User: Which surface of the target does this binder cover? The target is the putative bacterial transcriptional regulatory protein pdtaR, and the design is a 66-residue minibinder.

Target sequence: MKRILLVEDDKHLQFLIREELVDEGYEVVIAGDGIEAMSLLQAEDARNPDLIILDIRMPRMDGFETMGHILKSRVDSPIIIHSAFSGYKNHPLTMAADAYVVKSHDFTRLKATVSELLGAKDSVYPALVAQAV

Starting binder: PPDDEELSEEEKEAPREALERLKANPELSSKKNVRRLIKHFAGAMEERRWKNVAQFYRIAEVILAD

In silico complex, binder last:
């Protein structure tokens, strides 16, 4: 089972994204900011996440600092920047990441991006097939 | 003329040094996301995109901290 680290400070959005990703068969670990994210990444001999979803604007430790700490660490997971702002596509933080997804009420793009980066090429998501019909 | 996007010559030293340190560390520069950062950081320096340079430097500063 693939594990996703979701770094997001909005509790409501945390819940919604977790539900969507769990429905796709992923294990989801949530961090409310960069400090909590690094604590989780450094805790125990725990398995590194298979993918990280990172918000830019967060309290205490924002996405810039969090990205730096991740890149310094031995964690080499794909990173999705998940932002409310479409103008961040050419932003330095986004350019260091593997993908950029604008926050939306529709999680189709986020889920597709997660699937692509995790290399689940041979799996067909029932929700995607149903939406295409 | 200086504005919030222009760096002085002194202000350019730290970003340049940080970029060189990223390139010189094989463990960092072997990681794809760090290589991507190095590429775009260097490009921003060459193109005098100083606002972007400052933001790239902010990430690099964290990576290089002791």
């Amino acid at each position: 089972m693939k594990r996703i680290l979701l770094v997001e400070d909005d509790k409501h959005l945390q819940f919604l994204i977790r539900e969507e990703l769990v429905d796709e068969g992923y294990e989801v670990v949530i961090a409310g900011d960069g400090i909590e994210a690094m604590s989780l990444l450094q805790a125990e001999d725990a398995r590194n996440p298979d993918l990280i979803i990172l918000d830019i604007r967060m309290p205490r430790m924002d996405g810039f600092e969090t990205m730096g700490h991740i890149l310094k660490s031995r964690v080499d997971s794909p990173i999705i920047i998940h932002s409310a702002f479409s103008g961040y596509k050419n932003h330095p933080l986004t350019m260091a990441a593997d993908a950029y997804v604008v926050k939306s009420h529709d999680f189709t793009r986020l889920k597709a991006t997660v699937s692509e980066l995790l290399g689940a090429k041979d799996s067909v998501y029932p929700a995607l097939v149903a939406q295409a019909v | 003329p200086p504005d919030d996007e222009e760096l002085s010559e002194e202000e350019k030293e730290a970003p340049r040094e940080a970029l060189e340190r990223l390139k010189a560390n094989p463990e960092l520069s072997s990681k794809k996301n760090v290589r991507r950062l190095i590429k775009h950081f260097a490009g921003a320096m060459e193109e005098r995109r100083w606002k972007n340079v400052a933001q790239f430097y902010r990430i690099a500063e964290v990576i290089l901290a002791d």

Expert: It covers a largely hydrophobic patch formed by the target's F64, G68, L71, P92, M95 and A96, bordered by polar loops and the acidic D62 and D98. The binder meets it mainly with helices 3 and 4. All structures and binding effects here are predictions from modelled interfaces, not measurements. Each round is compared with the parent sequence, the best design up to that point.

User: Is this binder improved by K to T at position 32 together with I to D at position 63?

Expert: It appears not; predicted binding worsens sharply. In the parent sequence, binder K32 forms a salt bridge with target D98, and binder I63 rests against target G68 and L71. The variant has no reliable pose, so its contacts are unknown. Losing a charge pair and pushing a carboxylate into a nonpolar patch could both be costly.

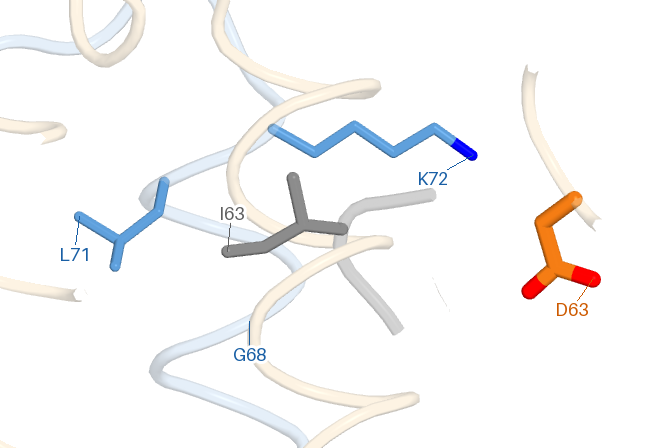
I to D at position 63, overlaid on the earlier pose near target G68, L71 and K72, with the old side chain gray, the new one orange and target residues blue. Dashes in these pictures mark polar contacts in a single prediction; the text counts only contacts that most of the models share.

User: Does Q to F at position 55, with I to R at position 59, reduce binding to the target?

Expert: Yes, the predicted reduction is large. Binder Q55 and I59 both lie against target F64 and P92, and after the edits the model cannot place the binder with confidence. Phenylalanine adds bulk and arginine brings charge to a greasy surface, but this round cannot separate their effects.

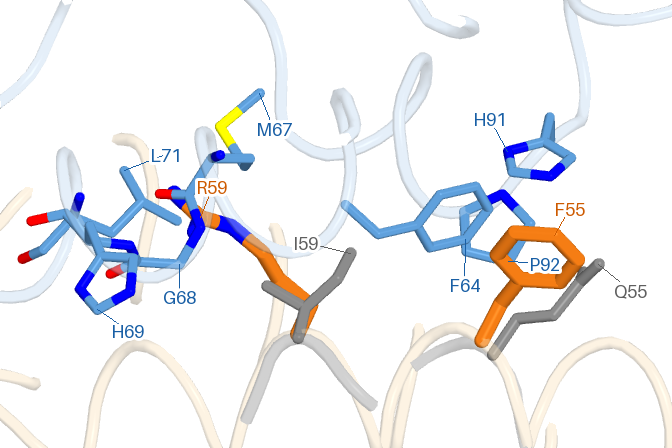
Q to F at position 55 and I to R at position 59, overlaid on the earlier pose near target F64, M67 and P92.

User: Explain whether the variant with K to R at both positions 31 and 32 gains or loses affinity compared with the parent sequence.

Expert: It gains predicted affinity and becomes the parent sequence. Binder K31, in the loop before helix 3, hydrogen-bonds to the backbone of target L71 and S73; R31 bonds to that of L71 and V75 and leans on L71 and R74. Binder R32 keeps the salt bridge with target D98 and adds both a bridge and a backbone bond to D76. Binder E27 also pairs with target R74. Arginine's broad charged tip may reach more partners, though neither edit can be credited alone.

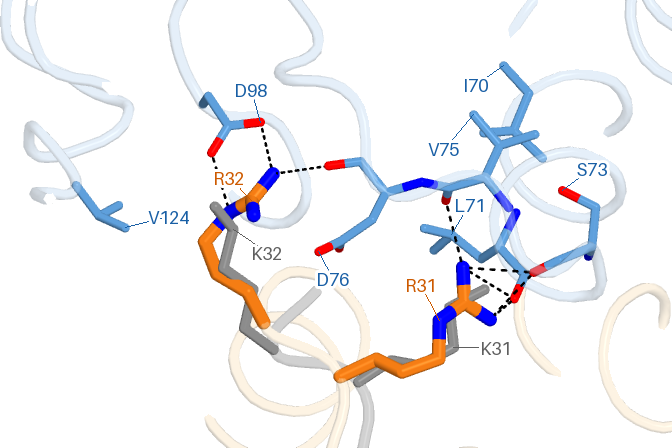
K to R at positions 31 and 32, with target L71, S73, V75, D76 and D98.

User: Explain what I to R at position 59 does to binding on its own.

Expert: It severely impairs predicted binding, leaving no dependable pose. Binder I59, on helix 4, now sits among target F64, M67 and L93. A charge there would probably be cut off from water with no partner. This edit could therefore account for the second round's loss without any help from position 55.

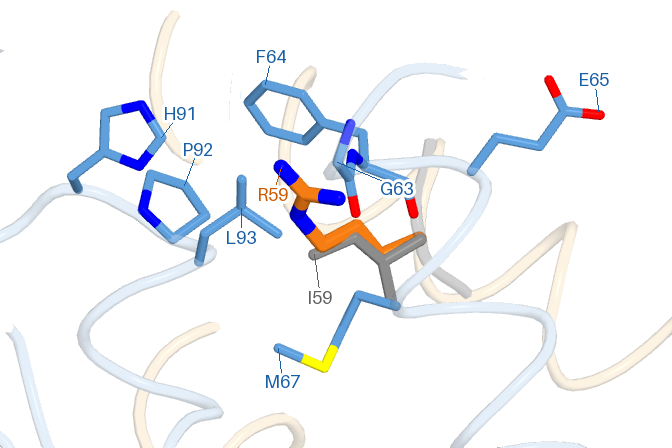
I to R at position 59, overlaid on the earlier pose among target F64, M67 and L93.

User: Does N to L at position 33, with V to Y at position 34, improve binding?

Expert: No, predicted binding is much worse. Binder N33 touches target L71 and hydrogen-bonds to D98 and the A96 backbone. Leucine contacts target L71 and I79, but its side chain cannot make those bonds. Tyrosine only grazes L71, as valine does, and binder R31 loses its bonds to target L71 and V75. The extra hydrophobic bulk seems a poor trade for the polar network.

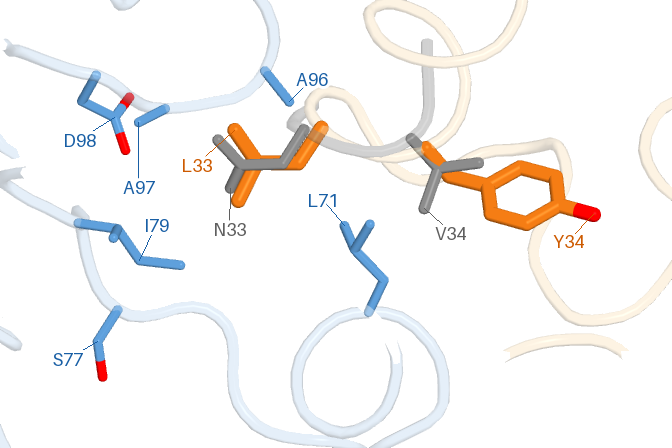
N to L at position 33 and V to Y at position 34, near target L71, I79, A96 and D98.

User: Is the binder improved by R to D at position 32 plus A to H at position 65?

Expert: It appears not; predicted binding falls steeply, and no credible pose emerges. Binder R32 bridges target D76 and D98, so an aspartate there would likely be repelled by both. Binder A65 bonds to target K72 through its backbone, which histidine could in principle also do. The charge reversal is the likelier cause, but it is not isolated.

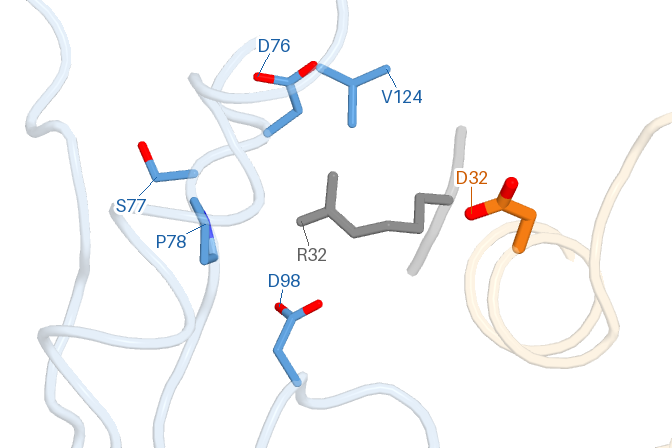
R to D at position 32, with target D76, P78 and D98.

User: Does Q to E at position 55, with R to K at position 58, reduce binding?

Expert: Yes, it reduces predicted binding. Binder position 55 still touches target F64 and P92, and position 58 still touches F64 and forms a salt bridge with target D62. The contacts don't explain the loss, although glutamate may be less comfortable than neutral glutamine against a nonpolar surface.

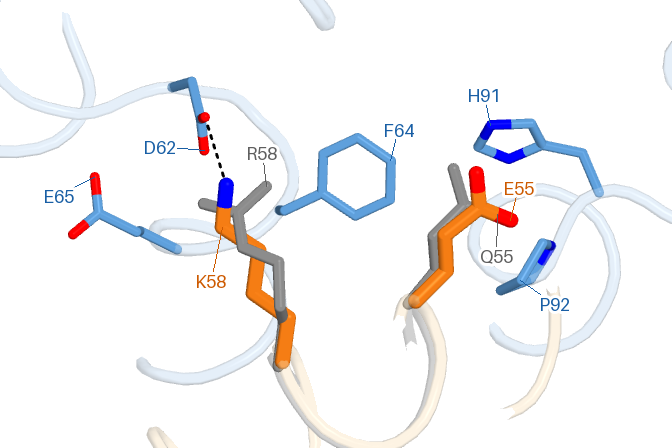
Q to E at position 55 and R to K at position 58, with target D62, F64 and P92.

User: Explain whether R to W at position 32 gains or loses affinity against the parent sequence.

Expert: It loses predicted affinity. Binder R32's salt bridges with target D76 and D98 and its bond to the D76 backbone give way to tryptophan resting on target P126. Neighbouring binder N33 and R36 also lose contacts with target A96. An aromatic ring apparently cannot stand in for a positive charge beside these aspartates.

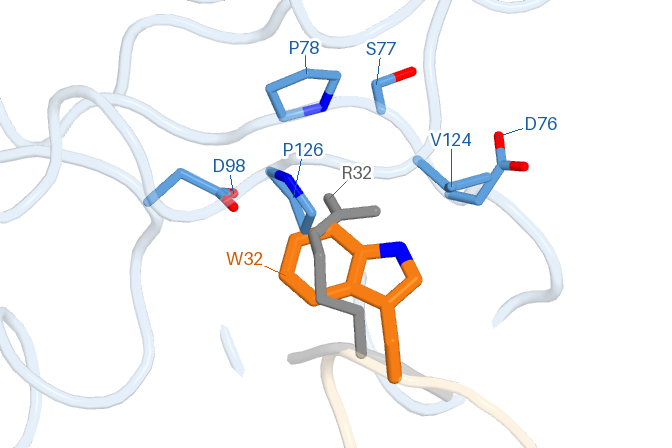
R to W at position 32, with target D76, D98 and P126.

User: Explain what R to M at position 58 does to binding.

Expert: It impairs predicted binding. Methionine keeps binder R58's contact with target F64 but cannot form its salt bridge with target D62. Farther away, binder R32 loses its bridge to target D76, and binder N33 switches backbone partners from target A96 to S77. The cost may be spread across the interface.

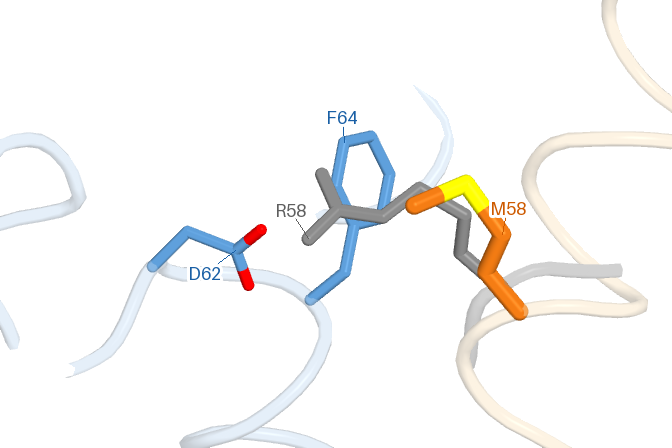
R to M at position 58, with target D62 and F64.

User: Does R to K at position 31, with H to L at position 40, improve binding?

Expert: Yes, according to the prediction, and both edits enter the parent sequence. Binder H40, on helix 3, touches only target M95, while leucine covers M95 and A96, a plausible match for that nonpolar spot. Binder K31 trades arginine's packing against target L71 and R74 for D76, and bonds to the backbone of L71, S73 and V75. Binder N33 gains bonds to target D76, while the salt bridges from binder E27 to R74 and R32 to D76 disappear. Which edit drives the gain is unresolved.

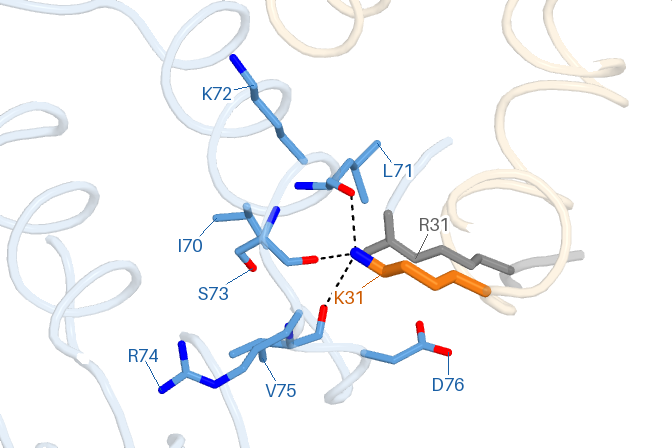
R to K at position 31, with target L71, S73, R74, V75 and D76.

User: Is the binder improved by K to N at position 31?

Expert: It appears so; predicted binding strengthens, and N31 is carried forward. Of lysine's backbone partners, target L71, S73 and V75, asparagine keeps V75. It adds hydrogen bonds to D76 and the R74 backbone, and packs against R74, which binder E27 and L28 now also engage. A short amide that both donates and accepts hydrogen bonds seems to suit this target loop. The gain comes even though binder R58 loses its bridge to target D62, so that bridge looks dispensable.

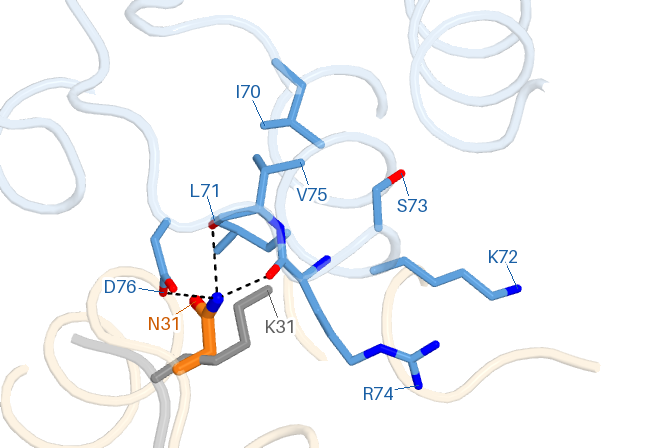
K to N at position 31, with target S73, R74, V75 and D76.

User: Does E to A at position 27, with R to N at position 32, reduce binding?

Expert: Yes, predicted binding drops. Binder E27, on helix 2, forms a salt bridge with target R74, which alanine merely touches. Binder R32 lies against target D76 and bridges to D98, whereas N32 offers only a bond from its own backbone to D76. Either lost charge pair could matter.

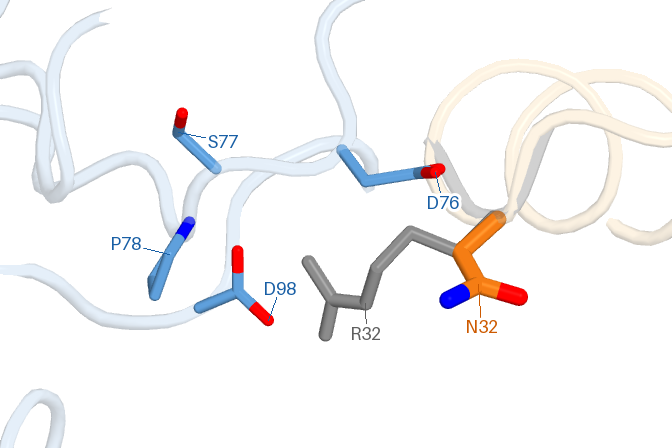
R to N at position 32, with target D76, S77 and D98.

User: Explain whether R to N at position 32 alone gains or loses affinity.

Expert: It loses predicted affinity. Again the binder gives up the bridge to target D98 and the packing against D76 for a backbone bond to D76. This edit is enough to cause a loss, so the value of binder E27 stays uncertain. Every replacement tried at position 32 that lacks a positive charge has been part of a predicted decline.

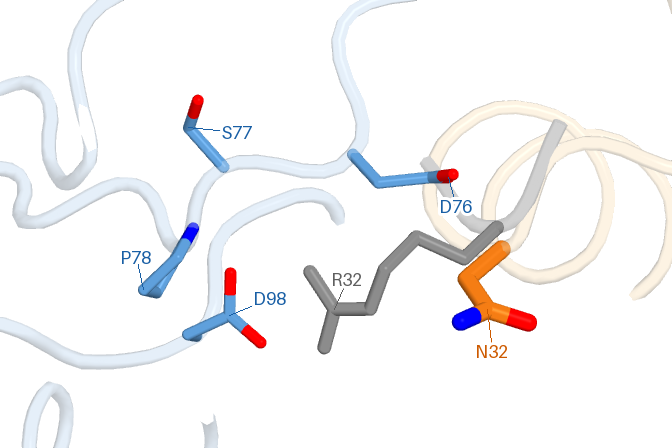
R to N at position 32 as a single edit, with target D76, P78 and D98.

User: Explain what L to I at position 40, with V to Q at position 62, does to binding.

Expert: It greatly impairs predicted binding, and the binder adopts a different pose. Binder position 40 moves from target M95 and A96 to F64, M67, L71 and L93. Binder V62 lies along target E65, G68 and H69, while glutamine finds no lasting contact. Isoleucine's branching near the backbone or glutamine's length and polarity might spoil the original fit.

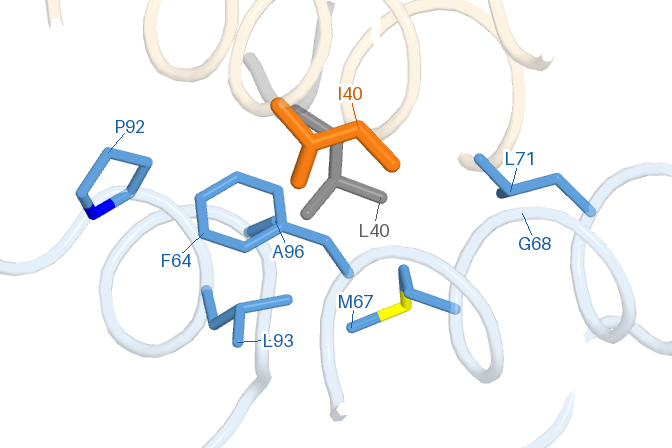
L to I at position 40, with the old binder overlaid on the new pose near target F64, M67, L71 and L93.

User: Does R to F at position 36, with F to M at position 56, improve binding?

Expert: No, it makes predicted binding far worse. Binder R36 bridges to target D98, bonds to the A96 backbone and packs against A96 and A97; phenylalanine retains only the A96 packing. Binder position 56 touches target P92 either way, while binder L28 and N31 let go of target R74. The lost polar contacts of R36 are a plausible cause, though the edits are not separated.

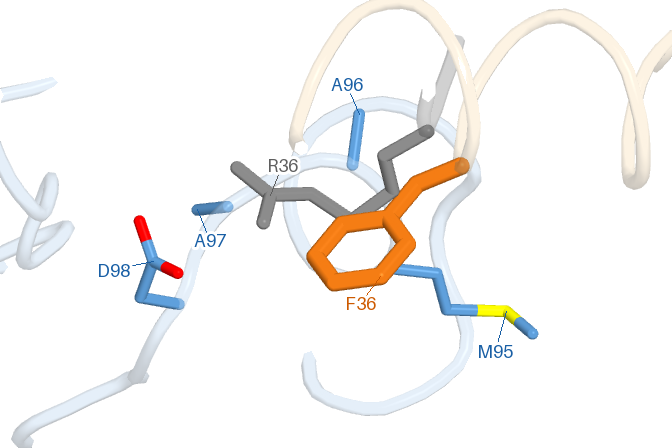
R to F at position 36, with target A96, A97 and D98.

User: Is the binder improved by N to K at position 33 and N to D at position 52?

Expert: It appears not; the predicted loss is large. Binder N33 touches target L71 and bonds to the backbone of V75 and S77. Lysine keeps L71 and S77, drops V75, and adds I79 plus a salt bridge and backbone bond to D76. Binder D52 settles against target P92, which asparagine only brushes. These local gains don't explain the result, but binder L28 and N31 again lose target R74, suggesting a disturbed fit at that loop.

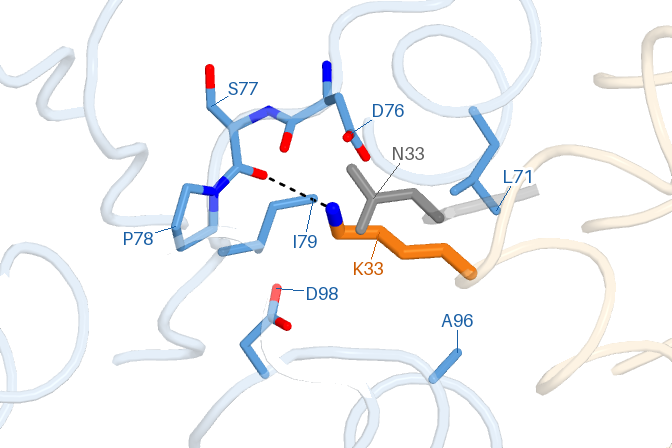
N to K at position 33, with target L71, D76, S77 and I79.

User: Does R to E at position 36, with L to F at position 37, reduce binding?

Expert: Yes, the model predicts a steep reduction. Binder R36's contacts with target A96, A97 and D98 vanish, and glutamate makes no stable ones, perhaps because D98 repels it. Binder position 37 still touches target L71, but binder N33 no longer does, so crowding by phenylalanine may contribute.

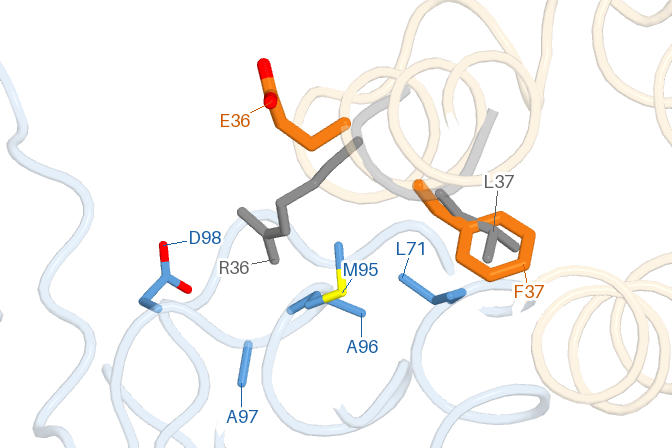
R to E at position 36 and L to F at position 37, with target L71, A96 and D98.

User: Explain whether V to T at position 34, with R to P at position 58, gains or loses affinity.

Expert: It loses a great deal of predicted affinity. Binder V34 packs against target L71, which threonine scarcely reaches. Binder R58 lies on target M61 and F64, whereas proline holds no persistent contact and may distort helix 4. Binder L28 and N31 also lose target R74. Either edit could contribute.

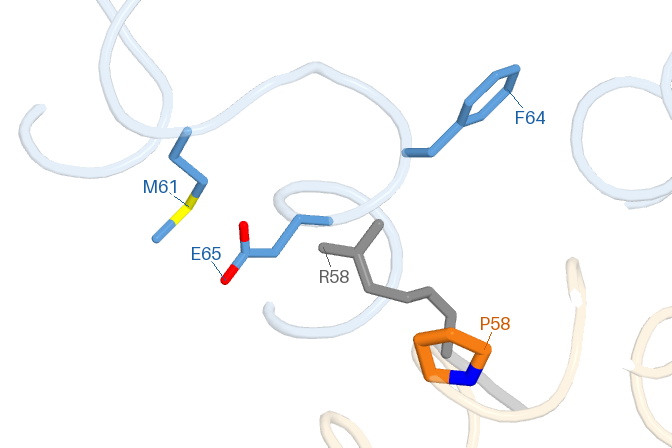
R to P at position 58, with target M61, F64 and E65.

User: Which design is best overall, and what does this target want from a binder?

Expert: The best comes from round eleven, with a confidently modelled interface and far better predicted binding than the start. It carries K to N at position 31, K to R at position 32 and H to L at position 40.

Final binder: PPDDEELSEEEKEAPREALERLKANPELSSNRNVRRLIKLFAGAMEERRWKNVAQFYRIAEVILAD

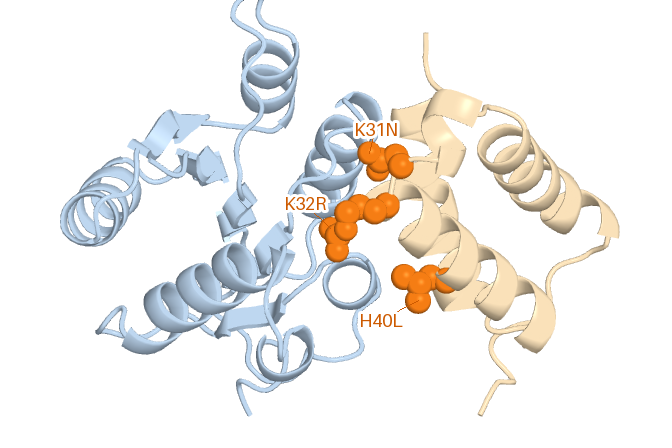
The whole final complex, with the target pale blue, the binder pale orange and side chains that differ from the start as orange spheres.

The predictions favor a nonpolar core with a polar rim. In the core, binder I59 covers target F64 and M67, binder V62 and I63 lie over G68, binder V34 and L37 meet L71, and binder L40 covers M95 and A96. Only position 59 is tested alone, so the case for the others is less direct.

At the rim, they favor asparagine at binder positions 31 and 33, bonding to the target loop from R74 to S77, and arginine at positions 32 and 36, facing target D98. Arginine is also preferred to methionine at binder position 58, beside target F64. The predictions argue against charge in the core, acidic or uncharged replacements for the arginines facing D98, proline in helix 4, and new contacts that come at the expense of the hold on the target's R74 loop.